Engineer: Which surface of the target, an ACT domain-containing protein from a Candidatus Bathyarchaeota archaeon, does this nanobody cover?

Target: MFILLSSSNGKITIPIRELNIDDGCFLVYKHGKKLMLKRIGDLNDVVVYVRVQVNNVPGIKANVMLKLAEYSELKTAKFEEKGEEIIIHLVVKVIDNNFFRKISDDLRETLHVKKCDISILNHSLD

Starting nanobody: QVQLQESGGGLVQAGGSLRLSCAASGNIDSIIYTGWYRQAPGKERELVASIIIGGSTKYADSVKGRFTISRDNAKNTVYLQMNSLKPEDTAVYYCAALTLSSKYFTLSDPSSWDYWGQGTQVTVSS

Predicted structure:
Amino acid sequence: MFILLSSSNGKITIPIRELNIDDGCFLVYKHGKKLMLKRIGDLNDVVVYVRVQVNNVPGIKANVMLKLAEYSELKTAKFEEKGEEIIIHLVVKVIDNNFFRKISDDLRETLHVKKCDISILNHSLD
Amino acid sequence: QVQLQESGGGLVQAGGSLRLSCAASGNIDSIIYTGWYRQAPGKERELVASIIIGGSTKYADSVKGRFTISRDNAKNTVYLQMNSLKPEDTAVYYCAALTLSSKYFTLSDPSSWDYWGQGTQVTVSS
Repeated sequence: MFILLSSSNGKITIPIRELNIDDGCFLVYKHGKKLMLKRIGDLNDVVVYVRVQVNNVPGIKANVMLKLAEYSELKTAKFEEKGEEIIIHLVVKVIDNNFFRKISDDLRETLHVKKCDISILNHSLD
Repeated sequence: QVQLQESGGGLVQAGGSLRLSCAASGNIDSIIYTGWYRQAPGKERELVASIIIGGSTKYADSVKGRFTISRDNAKNTVYLQMNSLKPEDTAVYYCAALTLSSKYFTLSDPSSWDYWGQGTQVTVSS
């Protein structure tokens, strides 16, 4: 079973229920030449994108992931290594109410962390 | 290279308990996550529980409160304590390890995990 879709203005609309896929939060990424969608949570989950810019030193990726693991469940990670720096992209599900209060300060206070940006991906629906 | 060896599977009546073990050897310092997957006949492998090297744990909703993942650092062994077993827990259980060798991974995607054990059968009779 497949669905034929056309893009419009650089976007596609996927009728996921016709494919027997429940509503939820989806991670969309490119794998080689394929576009992949993966359901990573329910609509009520708080799913967050964290972007951390760090100096490229041994152990930094693990240290950042360990900090996040205290307050969240890691769903996916991507590392962009650029010589002296790494951009760490993390998608996490928040499991502790203190996440937003603490995680930005915890990451910015971590040695070799240069910048941290946090964006909520899962929006409340009316 | 990392080698993973599962043990502890078997036949048990509903309501019973089993403890699975996953012993790791080789380049174990590279491991950031160890996880337990299960695969029931005709179904896809699903992540049941995971533990990050710092000790934080996560569980699938279907097993929360019944299963506990833990790690013995001295023995390089990860355990899955399975209590209050149900017939729907019947599956082959796989130990898996994830390292930071990949530039991209998703924890719920079996293809993201670098090393796998051979699997151990758990059968829960009604």

Analyst: It covers a helix and the neighbouring strands. CDR1 and CDR2 lie mostly against the helix, around the target's M65, L66 and A69, while CDR3 runs along the strand from K75 to F79. Numbering is sequential along each chain, with no antibody scheme. All structures and effects on binding here are computed predictions, not measurements. Each trial is compared with the baseline, the best design so far.

Engineer: What does S102→N in the binder's CDR3 do?

Analyst: It is expected to hurt badly. S102 only grazes the target's F79, and with asparagine the nanobody has no reliable placement. That faint contact does not explain so large a loss.

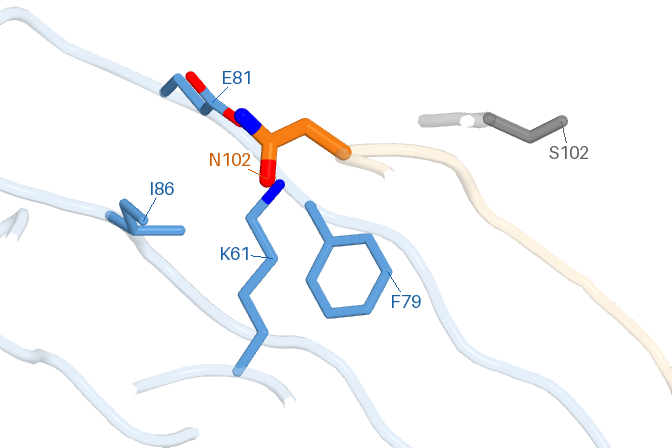
S102→N laid onto the baseline's pose near target K61, F79 and E81, with the old side chain gray, the new one orange and target residues blue. Here and below, any dashes link polar atoms that lie close in one sampled model; the text goes by what most predictions agree on, which may be fewer bonds.

Engineer: And D109→A, further along that loop?

Analyst: This too is expected to hurt a great deal. D109 brushes the target's Y29 and K38, and the alanine variant's position is uncertain. The carboxylate may complement the lysine's charge or help shape the loop.

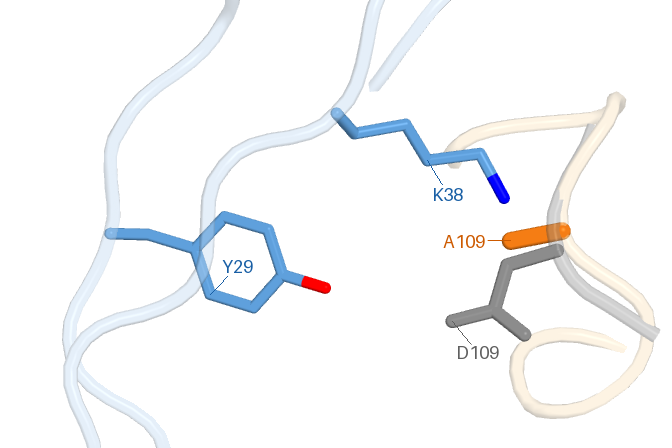
D109→A laid onto the baseline's pose beside target Y29 and K38.

Engineer: How does Y104→K fare?

Analyst: Expect it to hurt severely. The binder's tyrosine rests against target Y29 and K78, whereas lysine yields no trustworthy complex. Trading a broad ring for a positive charge beside K78 is plausibly unfavorable.

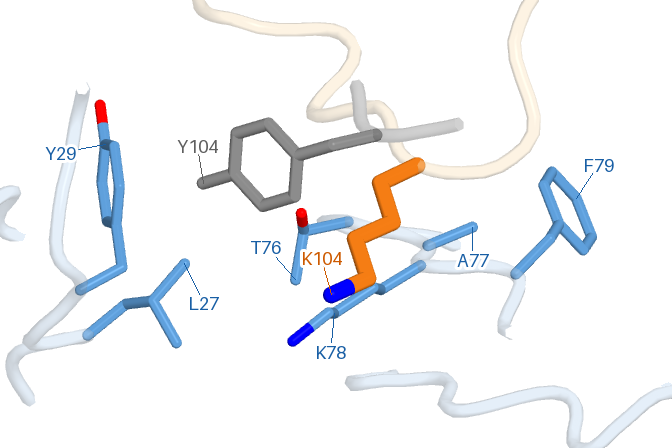
Y104→K laid onto the baseline's pose near target Y29 and K78.

Engineer: What about L107→F?

Analyst: It is expected to hurt, though more moderately. L107 touches the target's L74 and forms a backbone hydrogen bond with K75. With phenylalanine the binding arrangement is unclear, perhaps because the ring fits poorly where the backbones meet.

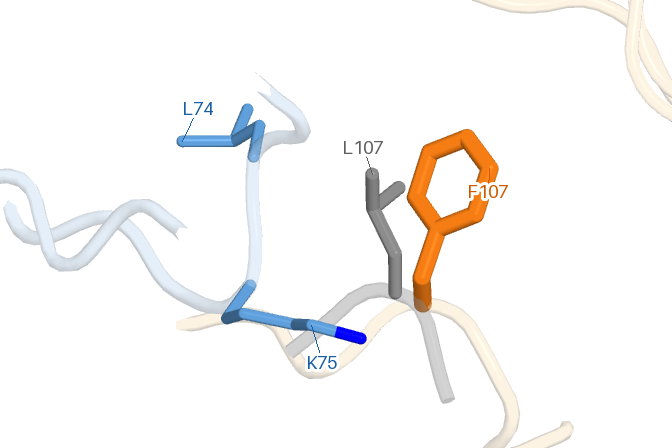
L107→F with target L74 and K75.

Engineer: What happens with T106→Y?

Analyst: The substitution is expected to hurt considerably. The binder's threonine hydrogen-bonds to target T76, and the tyrosine variant cannot be placed with confidence. Its long aromatic side chain may be too bulky here.

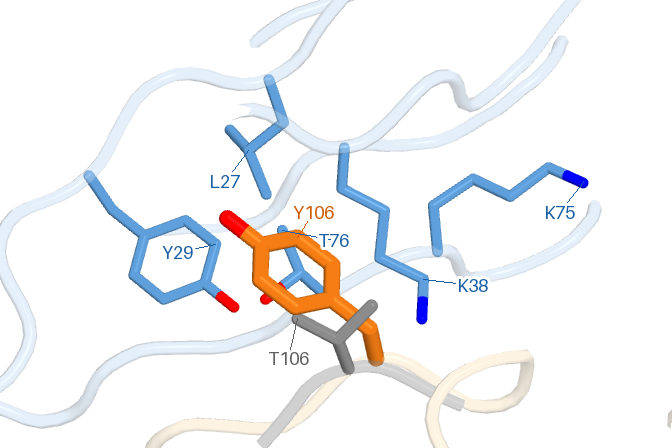
T106→Y laid onto the baseline's pose near target L27, Y29 and T76.

Engineer: And S108→R?

Analyst: Arginine is expected to hurt heavily. S108 has a backbone-mediated hydrogen bond with the target's K38, while the variant has no dependable fit. A large cation could crowd or repel that lysine. The starting design is still the baseline.

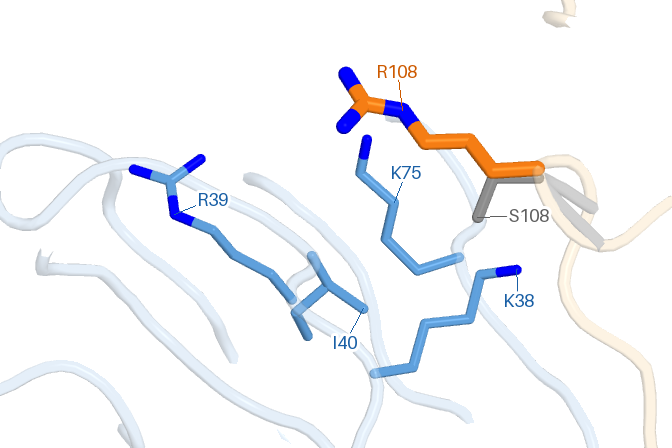
S108→R laid onto the baseline's pose near target K38, R39 and K75.

Engineer: What does T106→I do?

Analyst: It is expected to help greatly, and it joins the baseline. Isoleucine gives up the hydrogen bond to target T76 and instead nestles against L27, Y29 and T76. Elsewhere, the binder's I32 and L100 lose contact with target A62, and its L107 with target L74. Isoleucine keeps threonine's branched shape while adding nonpolar surface, so the site seems to prefer a compact hydrophobic group to either a hydroxyl or tyrosine's bulk.

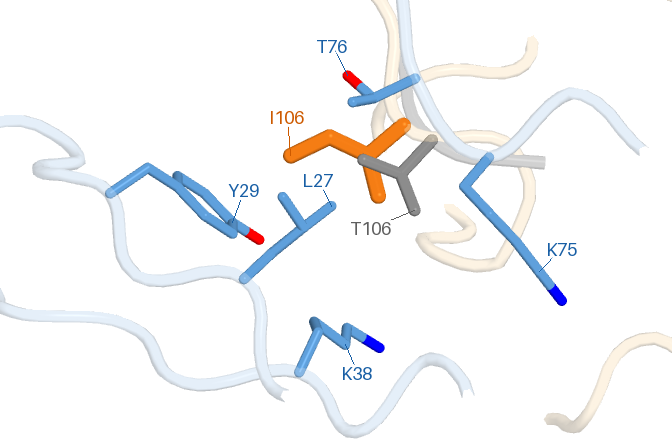
T106→I with target L27, Y29 and T76.

Engineer: In CDR1, how does Y33→G turn out?

Analyst: It is expected to hurt sharply. Y33 lies against the target's M65, and with glycine the complex is poorly defined. Removing the ring probably leaves a gap over the methionine and loosens the loop.

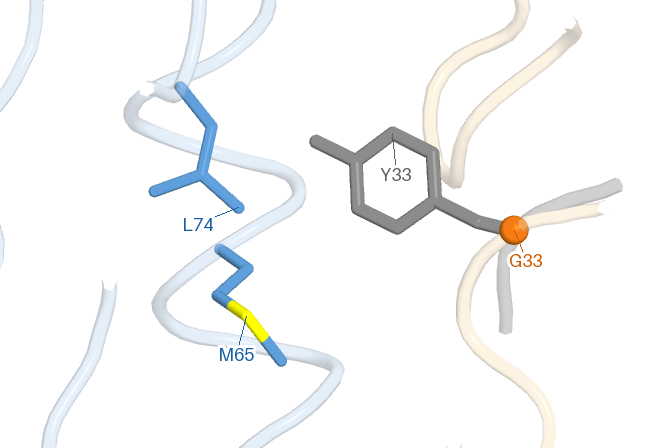
Y33→G with target M65 and L74.

Engineer: And K58→Q in CDR2?

Analyst: This one is expected to help substantially, so the baseline now carries Q58 along with I106. The lysine leans on the target's E73. Glutamine keeps that contact and adds a hydrogen bond to the backbone of target L74. Giving up a positive charge beside a glutamate might look costly, but the lysine shows no salt bridge there, and an amide seems better matched to the exposed backbone.

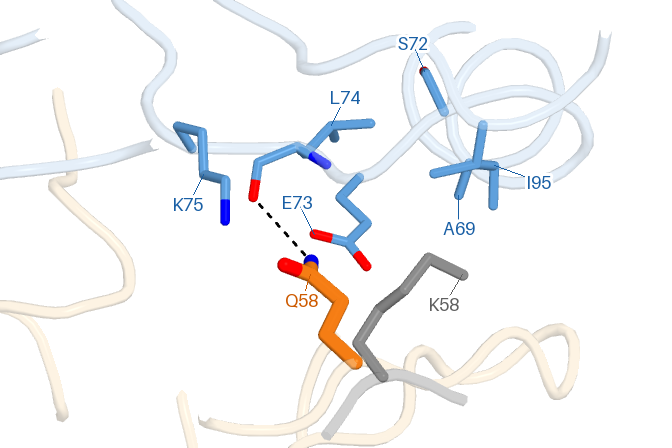
K58→Q with target E73 and L74.

Engineer: What comes of I53→V?

Analyst: It is expected to make little difference, and the baseline keeps I53. Either side chain touches the target's L66, and with valine the binder's I32 regains contact with target A62. The extra carbon of isoleucine appears dispensable.

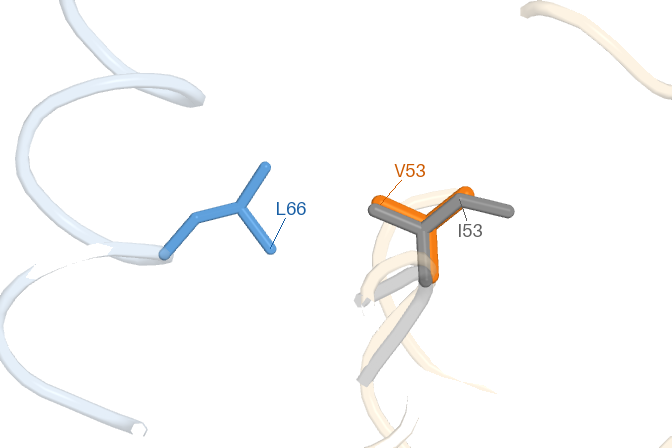
I53→V with target L66.

Engineer: Back in CDR3, what about L100→E?

Analyst: Glutamate is expected to hurt markedly. Leucine sits against the target's K61, M65 and F79, whereas glutamate makes only a backbone-mediated hydrogen bond with K61. The binder's Y33, I52 and I53 also lose their respective contacts with M65, A69 and L66. In exchange, its Y33 and F105 reach target L74, and its K64 forms a salt bridge with target E73. A charge in this mostly nonpolar spot seems to shift the nanobody's grip on the helix.

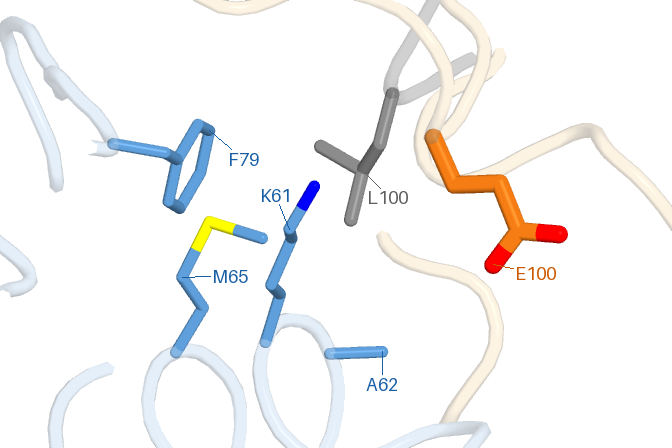
L100→E with target K61, M65 and F79.

Engineer: How about F105→T?

Analyst: That is expected to hurt a lot. F105 contacts the target's M65, T76, A77 and F79, with backbone-mediated hydrogen bonds to T76 and A77. The threonine variant has no convincing placement, probably because a small polar group cannot fill the space between helix and strand.

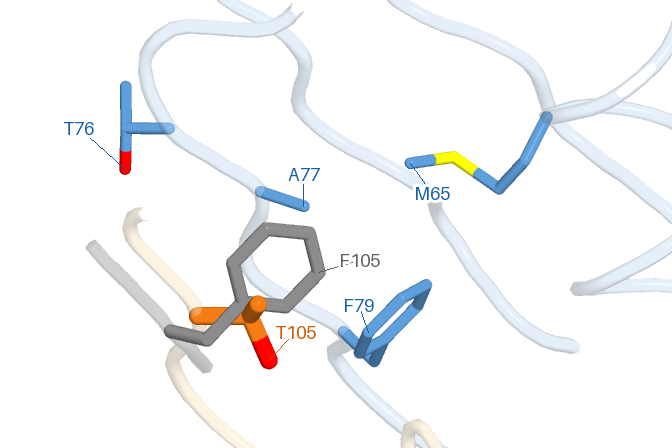
F105→T with target M65, T76, A77 and F79.

Engineer: And Y104→T?

Analyst: It is expected to hurt, by a clear but not drastic margin. In this baseline Y104 lies along the target's K78, while threonine only skims A77 and K78. Together with the lysine trial, this suggests that a broad ring suits the long hydrocarbon stretch of K78.

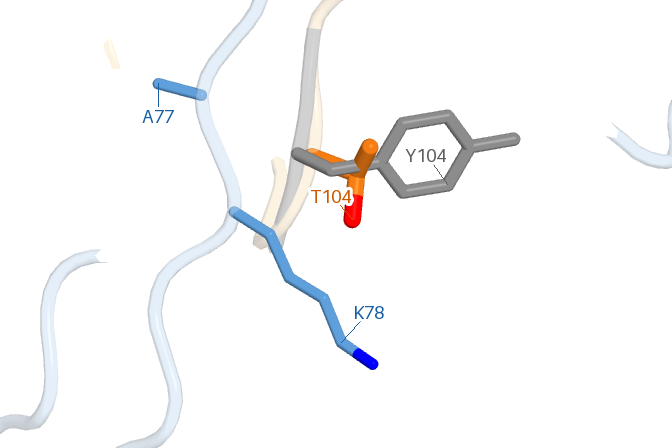
Y104→T with target A77 and K78.

Engineer: What does Y33→R do?

Analyst: It is expected to hurt badly. Arginine replaces the ring touching target M65, and the nanobody's position becomes uncertain. Since glycine also fares poorly, the methionine seems to favor an uncharged aromatic partner over mere bulk.

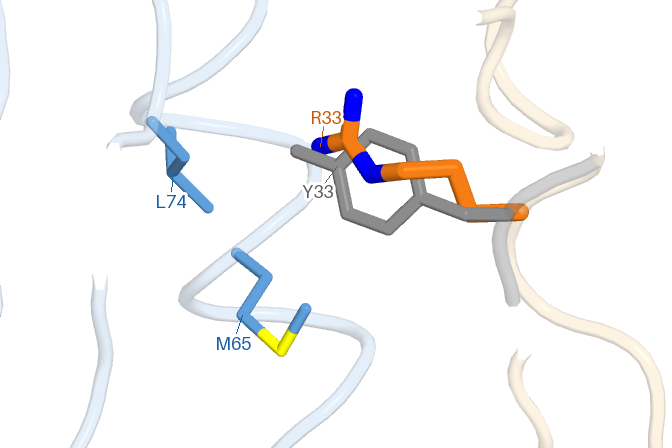
Y33→R laid onto the baseline's pose near target M65 and L74.

Engineer: And I52→K?

Analyst: Lysine is expected to hurt severely here. The binder's I52 fits against target M65, L66 and A69, and the variant gives no credible complex. That hydrophobic face of the helix likely offers nothing to offset a buried charge.

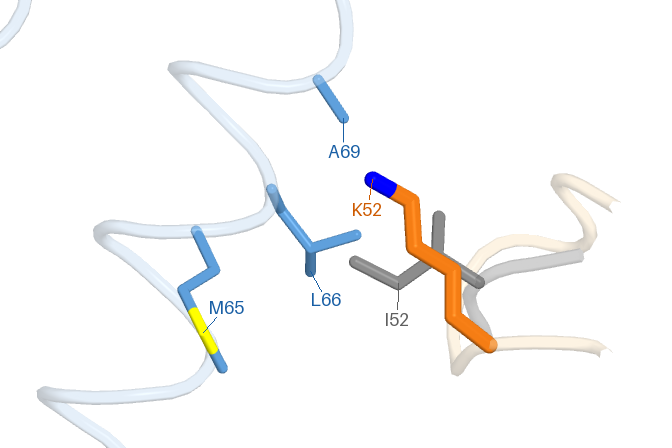
I52→K with target M65, L66 and A69.

Engineer: Which design is best overall?

Analyst: The one carrying T106→I and K58→Q, which is predicted to bind much better than the start, with a confidently modelled interface.

Final nanobody: QVQLQESGGGLVQAGGSLRLSCAASGNIDSIIYTGWYRQAPGKERELVASIIIGGSTQYADSVKGRFTISRDNAKNTVYLQMNSLKPEDTAVYYCAALTLSSKYFILSDPSSWDYWGQGTQVTVSS

In this complex, the binder's I106 keeps its contact with target Y29, and its D109 hydrogen-bonds to the same tyrosine. Like charges sit close together at binder D61 and target D42, and at binder K64 and target K93, but no trial tests them.

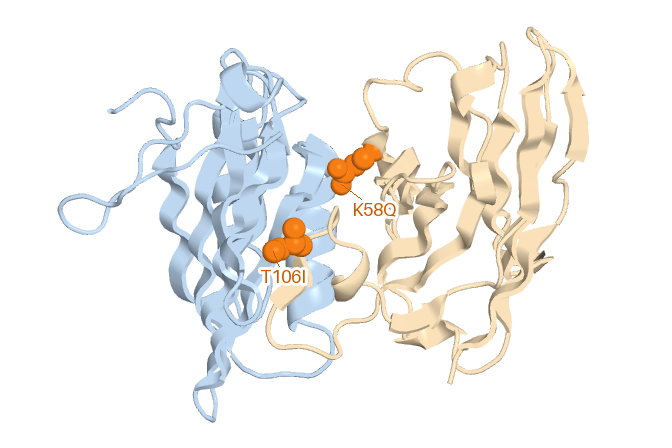
The whole final complex, with the target pale blue, the binder pale orange and the side chains of Q58 and I106 as orange spheres.

Engineer: So what does this target want from a binder?

Analyst: The predictions favor hydrophobic cover around the target's M65, supplied by the binder's aromatic Y33 and F105 and aliphatic I52 and L100. Position 53 accepts isoleucine or valine against target L66. They also favor a CDR3 that pairs its backbone with the target's K75 to F79 strand, with tyrosine at 104, a compact nonpolar group at 106 and leucine at 107. At binder position 58, they prefer an amide that reaches the backbone of target L74.

The substitutions to avoid, on these predictions, put charges at binder positions 33, 52, 100, 104 or 108, remove the rings at 33, 104 or 105, or add rings at 106 or 107. The binder's S102 and D109 are best kept too, even though their starting contacts are light.